The surface this binder covers is a patch of strands and neighboring loops on a polyketide cyclase/dehydrase/lipid transport protein from Actinomycetes, perhaps one domain of a larger chain. The binder is an antibody Fv, and its residues are numbered sequentially along each chain.

Target sequence: MRSVVVCGPRGDEDVWDRYVRPARWPEWSPQIRSVDYPAETLAASTSGIVHGPAGLRVEFEVLDVVEQAAVRSWSWSVSAAGLRMHLRHTVEAAGTGTKTGLTVSGFAPAVLGYLPIARLALHRLVS

Starting binder, heavy-chain and light-chain: VH: EVQLQQSGAELVKPGASVKLSCTASGFTDKSYRIHWVKQRPEQGLEWIGRISPLFGIIRYDPKFQGKATITADTSSNSAYLQVSSLTSEDTAVYYCARLNIKTNAMDYWGQGTSVTVSS VL: DIQMTQTTSSLSASLGDRVTISCRASQDISKLLNWYQQKPDGTVKLLIYYTSKLQSGVPSRFSGSGSGTDYSLTISNLEQEDVATYFCQQGYNQVVTFGGGTKLEIK

A model of the two together, with the target as the first chain:
Amino acid sequence: MRSVVVCGPRGDEDVWDRYVRPARWPEWSPQIRSVDYPAETLAASTSGIVHGPAGLRVEFEVLDVVEQAAVRSWSWSVSAAGLRMHLRHTVEAAGTGTKTGLTVSGFAPAVLGYLPIARLALHRLVS
Amino acid sequence: EVQLQQSGAELVKPGASVKLSCTASGFTDKSYRIHWVKQRPEQGLEWIGRISPLFGIIRYDPKFQGKATITADTSSNSAYLQVSSLTSEDTAVYYCARLNIKTNAMDYWGQGTSVTVSS
Amino acid sequence: DIQMTQTTSSLSASLGDRVTISCRASQDISKLLNWYQQKPDGTVKLLIYYTSKLQSGVPSRFSGSGSGTDYSLTISNLEQEDVATYFCQQGYNQVVTFGGGTKLEIK
Repeated sequence: MRSVVVCGPRGDEDVWDRYVRPARWPEWSPQIRSVDYPAETLAASTSGIVHGPAGLRVEFEVLDVVEQAAVRSWSWSVSAAGLRMHLRHTVEAAGTGTKTGLTVSGFAPAVLGYLPIARLALHRLVS
Repeated sequence: EVQLQQSGAELVKPGASVKLSCTASGFTDKSYRIHWVKQRPEQGLEWIGRISPLFGIIRYDPKFQGKATITADTSSNSAYLQVSSLTSEDTAVYYCARLNIKTNAMDYWGQGTSVTVSS
Repeated sequence: DIQMTQTTSSLSASLGDRVTISCRASQDISKLLNWYQQKPDGTVKLLIYYTSKLQSGVPSRFSGSGSGTDYSLTISNLEQEDVATYFCQQGYNQVVTFGGGTKLEIK
């Protein structure tokens, strides 16, 4: 299990909106080209597909979405080529900006390889 | 060519258990969720639970917790429903259905398995 | 649990009619609402997913609408093959629930 924390100046309501609207994921996550997902916003127990560069296909299932709390959070399970990860995201206000957290667990080589990419994406998320 | 084939009808005694099967064929998507749905005679559809074998996720309606057990065998593309401590309330048709991960809807249903519990 | 209510349990209409079947959720389900058709022989098919999106192979005379807690299925130009029971189903939370069903008959 590995954790990343990134802070930035973007307001926490917009950061949360960027998280819970999969159509917005390509705006801040450089590895995401598009998302197959039927709803506008994330809901627990729903699933979808992330499409990345070079035909990368990541299947996912949303586990929970907690919006009515001081620290908002959501979590999901992802799989690419049978390699699984579980991710939990947090969002909280930090002054006029945002503090984001990410906890990743699963197959250790996949987790370790993902962390640098995740840190870059989170920096873009909050900028 | 996409099919969910369910096991045949069961006539069972009260107090026994029954294990029903649902075998998928023709699916190109390896990540699938299998849902189990109960329908008593002349009644509506009642969700029992689901399994997502790829992610190791199993969920039940609380009413079936301890009554129903859902398992899967990915090597045979099969899911199973076991119903224990059978009573007359368990007499029903049991459906399996595949949830499409893109649409989040049950787009293919099995033909149903009739279970009759009689003394 | 999210309760799904179909207040009309049985509906009788004539060939060519336009019929509307209602479904109400006990809370906002963010349009995560599907419609299924169960034929008299027990065969179940998906008609509509995510409130209004038509499943492949389903005739365009079927349509869905709604938001929040209130949803409907509309069948225009009713045909004999539409004799069935229609169920709504919410997919918003961990526990899936169906409406009680609306049985459609042709008089």

The target strands contribute D36, S45 to I49, R57, E59 to E61, L63, S77 to S79 and R84. Loop residues P38 to T41, A43 and A44 lie alongside. The patch is mixed: acids at D36, E59 and E61, nonpolar surface at I49, F60 and V78, and small residues between them.

In the starting model, heavy-chain R33 and R50 form salt bridges with target E61, while heavy-chain F55 lies across the strands from E59 to S79. Heavy-chain I101 and K102 meet the area around I49, and the light-chain mostly covers the alanine-rich loops.

All of this is computed: each mutation is judged by modelling the complex and asking how favorable its interface looks, not by measurement. Each round mutates the incumbent, the best design so far.

### Round 1: heavy-chain P53Y and N104V

P53, in CDR-H2, makes a hydrogen bond from its backbone to target R84. N104, in CDR-H3, touches P38, T46 and S47, and its side chain hydrogen-bonds to the backbone of S47.

Predicted binding after P53Y and N104V is far worse than that of the incumbent, which stays. The model finds no reliable placement for either new residue. One likely factor is that valine cannot replace asparagine's side-chain hydrogen bond, though the pair is not separated.

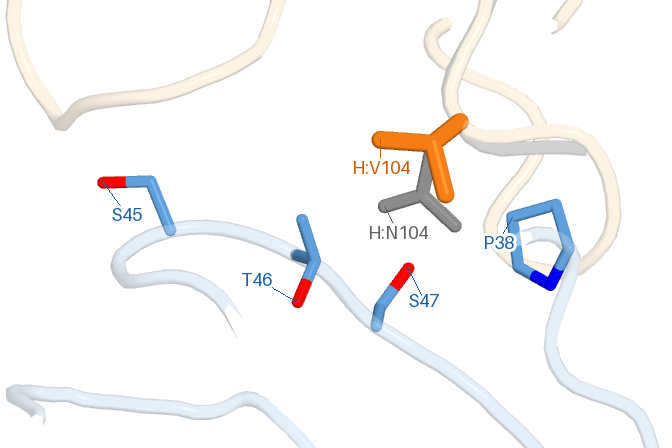
Heavy-chain N104V laid onto the earlier pose, with the old side chain in gray, the new one in orange and target residues P38, S45, T46 and S47 in blue. The close-ups each come from a single predicted structure, whose polar contacts are dashed; only those that persist from model to model count as bonds in the text.

### Round 2: heavy-chain L54Y and K102H

L54, in CDR-H2, rests against target S79 and hydrogen-bonds through its backbone to R84. K102, in CDR-H3, forms a salt bridge with D36 and also contacts I49.

Binding-wise, the double variant is predicted to be severely impaired, so neither mutation is kept. Neither contact site can be placed with confidence. Tyrosine is bulkier than leucine and may fit poorly at 54, but K102H could equally be responsible.

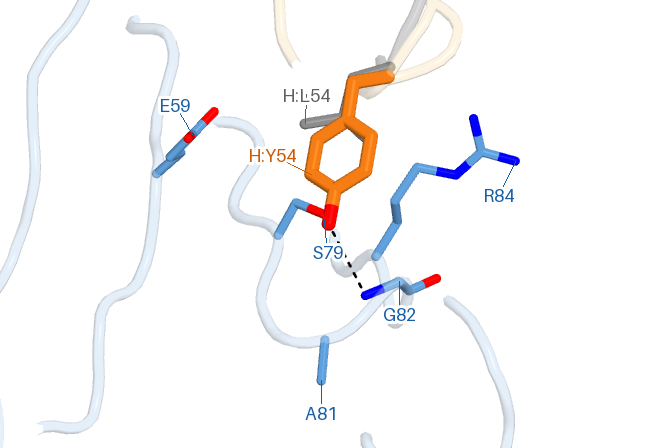
Heavy-chain L54Y beside target residues E59, S79 and R84.

### Round 3: heavy-chain I101S and light-chain V95L

I101, in CDR-H3, packs against target S47, I49 and E59, and its backbone pairs with that of G48. V95, in CDR-L3, has no steady contact with the target.

Taken together, I101S and V95L appear to disfavor binding strongly in the predictions, and the incumbent is retained. The model is unsure of both positions. Serine is small and polar, so it probably gives up nonpolar contact near I49.

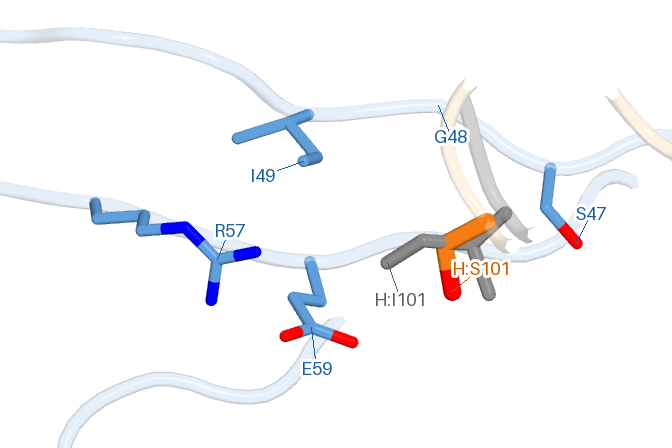
Heavy-chain I101S near target residues S47, G48, I49 and E59.

### Round 4: heavy-chain N100T

N100 lies in CDR-H3 but makes no steady contact with the target.

The predicted interaction between the target and the N100T variant is essentially unaffected, and the incumbent carries on without the mutation. T100 also makes no steady contact. Elsewhere, heavy-chain I57 gains contact with L63 and I101 with G48, while K102 loses I49. A swap between two polar residues away from the target plausibly matters little.

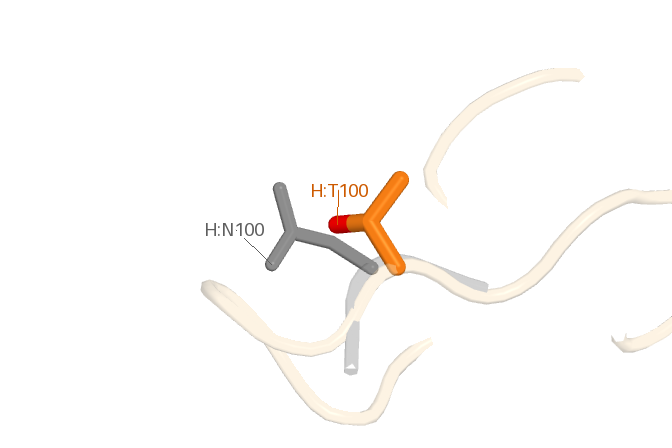
Heavy-chain N100T, with no target residue close enough to be drawn.

### Round 5: heavy-chain K102F

K102 still offers its CDR-H3 salt bridge to target D36 and its contact with I49. This round changes nothing else.

K102F and predicted binding to the target. Direction: upward, by a large margin. The variant becomes the incumbent. F102 keeps contact with D36 and I49 but gives up the salt bridge. L54 gains contact with E59, while I101 loses it; N104 loses T46 and its hydrogen bond to the S47 backbone. The likely gain is phenylalanine's nonpolar, aromatic surface against I49, which seems to outweigh the lost charge pairing.

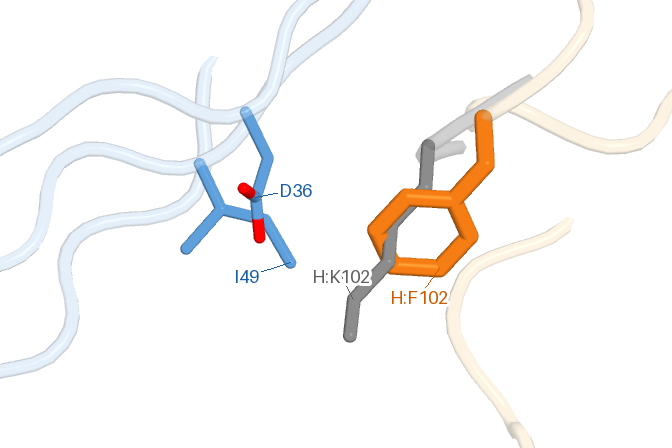
Heavy-chain K102F with target residues D36 and I49.

### Round 6: heavy-chain F55L and I57R

Both residues belong to CDR-H2. F55 spans target E59, F60, E61, S77, V78 and S79; I57 packs against E61.

Think of F55L with I57R as a major downgrade to predicted binding; the F102 design remains the incumbent. The new side chains have no dependable positions. Leucine lacks phenylalanine's broad aromatic face, a plausible cost on this patch, but I57R may contribute too.

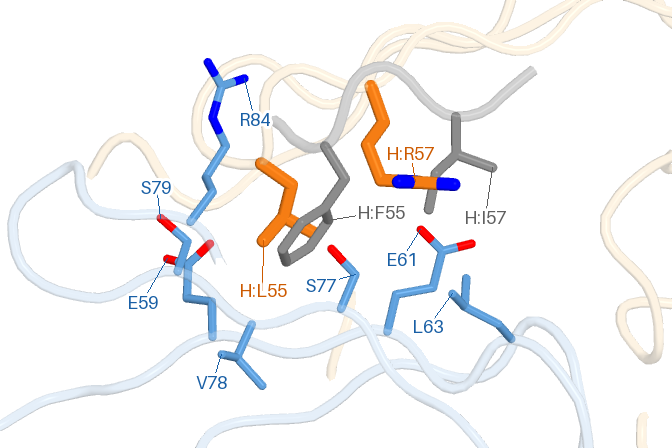
Heavy-chain F55L and I57R near target residues E59, E61, V78 and S79.

### Round 7: heavy-chain T103V and light-chain L32P

T103, in CDR-H3, only grazes target P38. L32, in CDR-L1, packs against A39.

Predicted binding with T103V and L32P is far worse than that of the incumbent, which is unchanged. Neither substitution yields a pose worth trusting. Proline is more rigid than leucine and may disturb the light-chain loop, though the effect of T103V is not isolated.

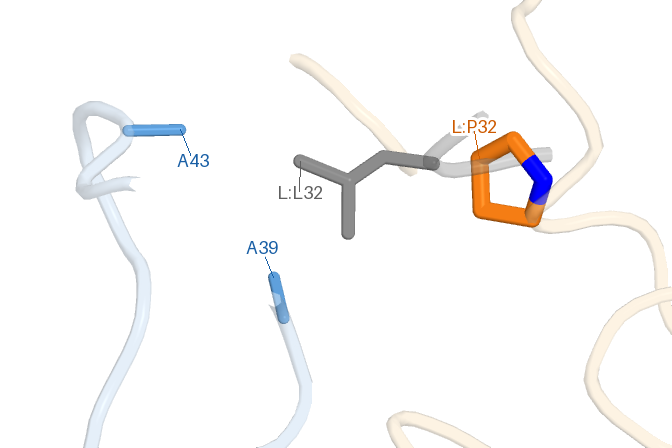
Light-chain L32P near target residues A39 and A43.

### Round 8: heavy-chain L54E and N104P

In the incumbent, L54 contacts target E59 and keeps its backbone hydrogen bond to R84. N104 now packs only on P38.

Binding-wise, the L54E and N104P variant is predicted to be greatly impaired, and both mutations are dropped. The modelled contacts at 54 and 104 become uncertain. Glutamate brings a negative charge toward E59, so repulsion is a reasonable suspicion; the share due to N104P is unknown.

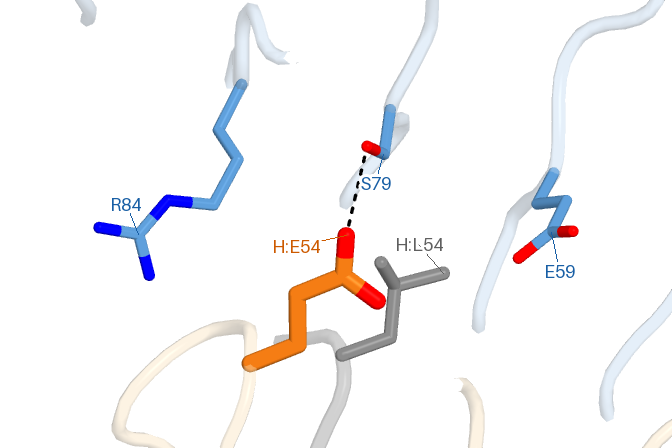
Heavy-chain L54E with target residues E59, S79 and R84.

### Round 9: heavy-chain R50L and N104W

R50, in CDR-H2, forms a salt bridge with target E61. N104, in CDR-H3, contacts P38.

Taken as a pair, R50L and N104W appear strongly unfavorable for binding in the model, so the incumbent holds. No secure arrangement emerges for either residue. Leucine has no charge with which to answer E61, which probably hurts, but the much larger tryptophan arrives at the same time.

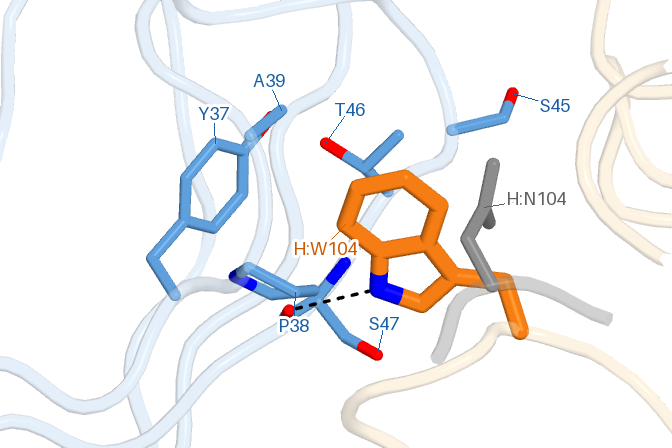
Heavy-chain N104W near target residues P38, S45, T46 and S47.

### Round 10: heavy-chain I101P and light-chain Y50H

I101 packs on target S47 and I49. Y50, in CDR-L2, rests on A39 and hydrogen-bonds through its side chain to the backbone of E40.

The predicted interaction between the target and the I101P and Y50H variant suffers badly, and the incumbent continues. The model cannot settle either contact. Proline has a smaller side chain than isoleucine and may cover less of the nonpolar surface; whether Y50H adds to the damage cannot be told.

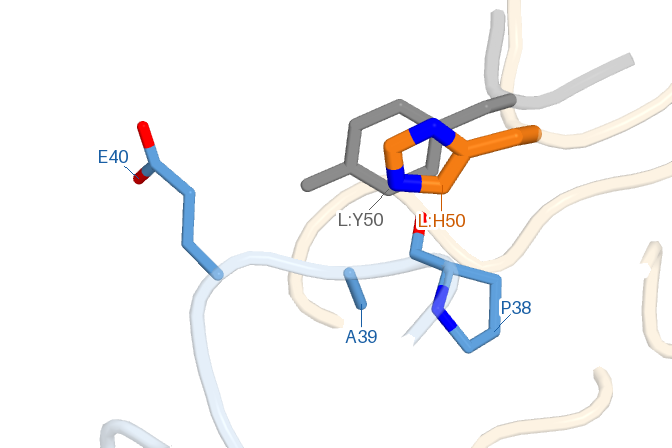
Light-chain Y50H beside target residues P38, A39 and E40.

### Round 11: heavy-chain F55L and light-chain Q94A

F55 still covers target E59 through E61 and S77 through S79. Q94, in CDR-L3, touches S45, and its side chain hydrogen-bonds to the backbone of L63.

F55L with Q94A, and predicted binding to the target. Direction: downward, steeply. The incumbent stays. Here the contacts remain readable: L55 keeps E61, V78 and S79 but loses E59, F60 and S77, while A94 merely brushes A44 and S45. P53 gains a backbone hydrogen bond to R84, but R33 loses its bond to the S45 backbone. Leucine's smaller, nonaromatic surface fits the reduced coverage, though Q94A also removes a polar contact.

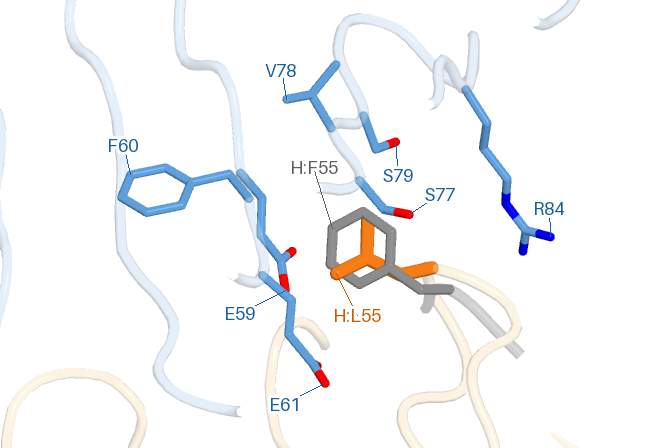
Heavy-chain F55L across target residues E59, F60, E61, V78 and S79.

### Round 12: heavy-chain R59Y and N104L

R59, in CDR-H2, has only marginal contact with target L63. N104 packs on P38.

Think of R59Y plus N104L as a large downgrade to predicted binding; neither is carried forward. Both new residues lack a credible placement. Leucine replaces a polar side chain with a nonpolar one, which may not suit position 104, but the contacts do not explain the size of the drop.

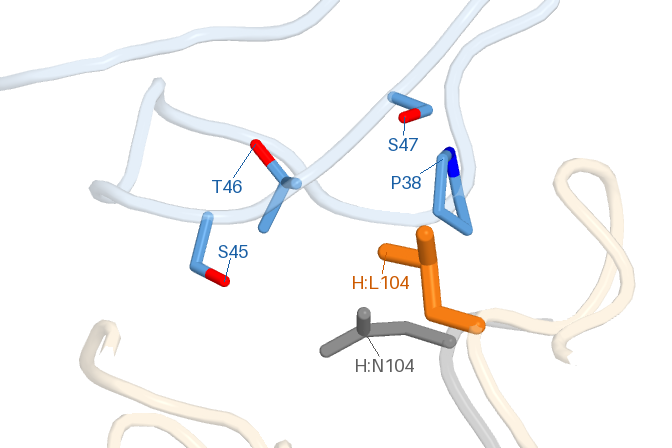
Heavy-chain N104L near target residues P38, T46 and S47.

### Round 13: heavy-chain I101K and light-chain Y92F

I101 packs on target S47 and I49. Y92, in CDR-L3, packs on A43.

Predicted binding after I101K and Y92F falls far below that of the incumbent, which remains in place. Neither new contact can be modelled with assurance. Lysine puts a charge where isoleucine met nonpolar I49, a likely mismatch, while the part played by Y92F stays open.

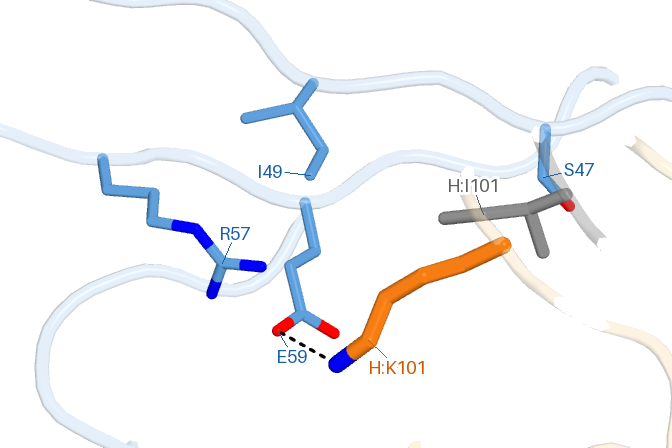
Heavy-chain I101K near target residues S47, I49, R57 and E59.

### Round 14: heavy-chain S31Y and R33H

Both residues are in CDR-H1. S31 hydrogen-bonds to target E59. R33 forms a salt bridge with E61 and hydrogen-bonds through its side chain to the backbone of S45.

Binding-wise, the S31Y and R33H variant is predicted to be improved, and it becomes the incumbent. Y31 packs on I49 and E59 and hydrogen-bonds to R57 and E59; H33 hydrogen-bonds to S47. I101 loses I49, and light-chain Y92 loses A43. Tyrosine's combination of aromatic surface and hydroxyl probably suits this mixed area, but the two mutations are not tested apart.

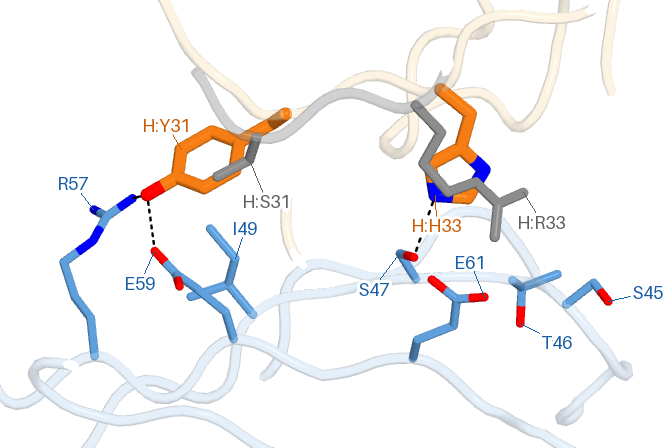
Heavy-chain S31Y and R33H with target residues S47, I49, R57, E59 and E61.

### Round 15: heavy-chain F55K and light-chain Q94Y

F55 now contacts target R84 as well as E59 through E61 and S77 through S79, and its backbone hydrogen-bonds to R84. Q94 hydrogen-bonds through its side chain to the backbone of L63.

Taken together, F55K and Q94Y appear to disfavor binding heavily in the predictions, leaving the incumbent as it was. The modelled positions are not reliable. Lysine cannot supply phenylalanine's aromatic surface, a probable loss, but Q94Y is an unresolved partner in the result.

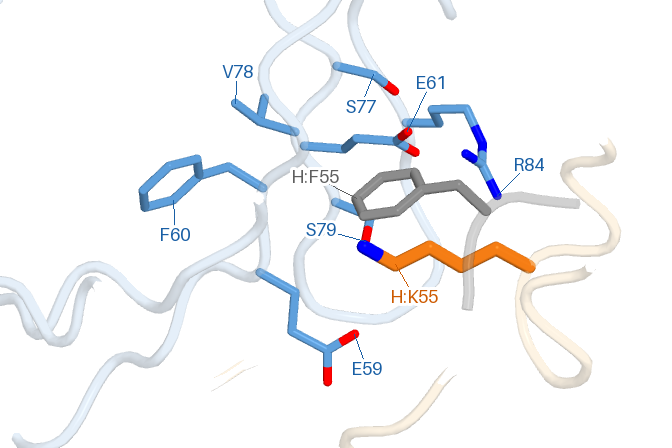
Heavy-chain F55K near target residues E59, F60, E61, V78, S79 and R84.

### Round 16: heavy-chain I101L

I101, still in the heart of CDR-H3, now packs on target S47. It is the only residue changed.

The predicted interaction between the target and the I101L variant suffers severely, and the incumbent keeps I101. L101 has no well-defined contact in the model. Leucine is as nonpolar as isoleucine and similar in size, so the difference may lie in side-chain shape; the contacts alone do not settle it.

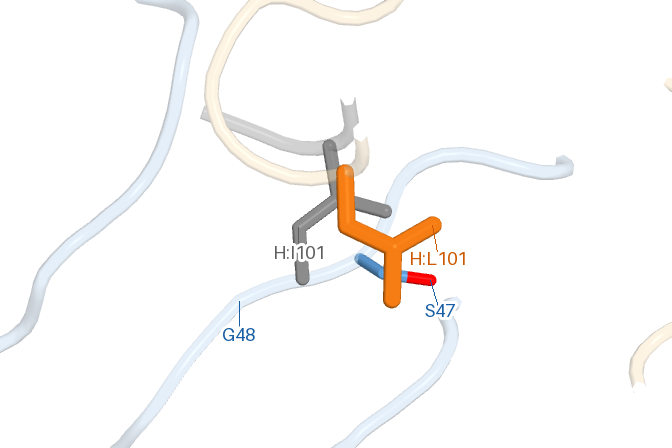
Heavy-chain I101L with target residues S47 and G48.

### Round 17: heavy-chain L54M and light-chain Q94T

L54 contacts target E59 and hydrogen-bonds through its backbone to R84. Q94 holds its side-chain hydrogen bond to the backbone of L63.

L54M with Q94T, and predicted binding to the target. Direction: upward. The variant becomes the incumbent. M54 preserves both of L54's contacts, while T94 exchanges the L63 bond for a hydrogen bond and packing at S45. Threonine's small polar side chain plausibly suits S45, but the gain cannot be assigned to either mutation alone.

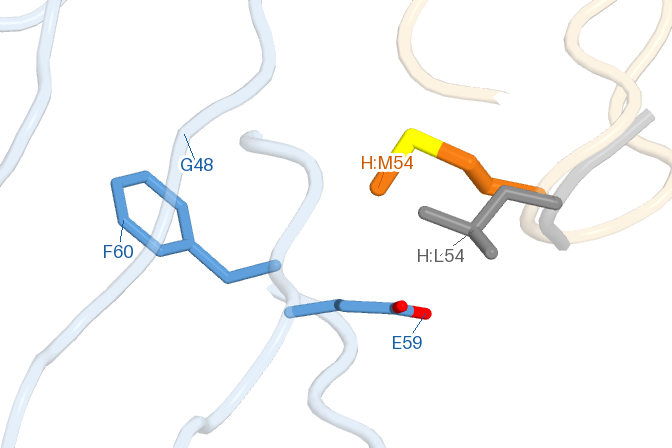
Heavy-chain L54M near target residues G48, E59 and F60.

### The final design

The last incumbent is the best design overall, predicted to bind far better than the start. It carries heavy-chain S31Y, R33H, L54M and K102F, and light-chain Q94T.

Final binder, heavy-chain and light-chain: VH: EVQLQQSGAELVKPGASVKLSCTASGFTDKYYHIHWVKQRPEQGLEWIGRISPMFGIIRYDPKFQGKATITADTSSNSAYLQVSSLTSEDTAVYYCARLNIFTNAMDYWGQGTSVTVSS VL: DIQMTQTTSSLSASLGDRVTISCRASQDISKLLNWYQQKPDGTVKLLIYYTSKLQSGVPSRFSGSGSGTDYSLTISNLEQEDVATYFCQQGYNTVVTFGGGTKLEIK

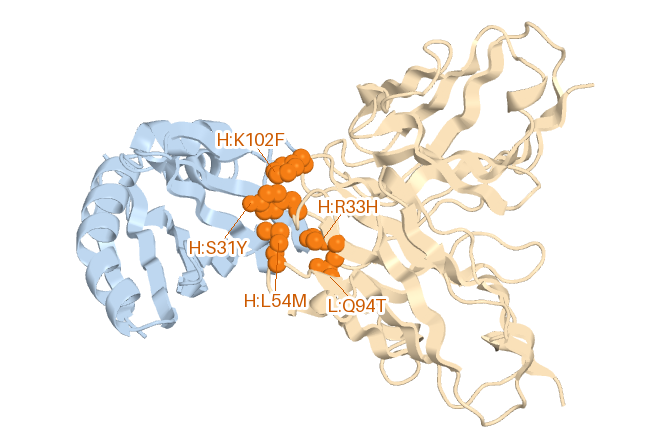
The whole final complex, with the target in pale blue, the binder in pale orange and the side chains that differ from the start as orange spheres.

### What this target wants from a binder

The predictions favor a heavy-chain core that combines nonpolar and polar contacts. The clearest lessons come from single mutations: phenylalanine at 102, facing D36 and I49, is strongly preferred to lysine, and isoleucine at 101 is strongly preferred to leucine. Serine, proline and lysine at 101 also accompany large losses, though always with a second mutation.

At heavy-chain 55, the models favor a broad aromatic side chain over the strands from E59 to S79; leucine and lysine fare poorly, but never alone. Keeping R50 opposite E61 looks prudent, with the same caution. Tyrosine at 31 and histidine at 33 are favored as a pair.

Heavy-chain 54 appears to suit a flexible nonpolar residue such as methionine, rather than tyrosine or glutamate, and light-chain 94 a small polar one such as threonine. Heavy-chain 104 is best left as asparagine, since every nonpolar replacement there comes with a steep predicted loss. The partners in those rounds keep these last lessons provisional.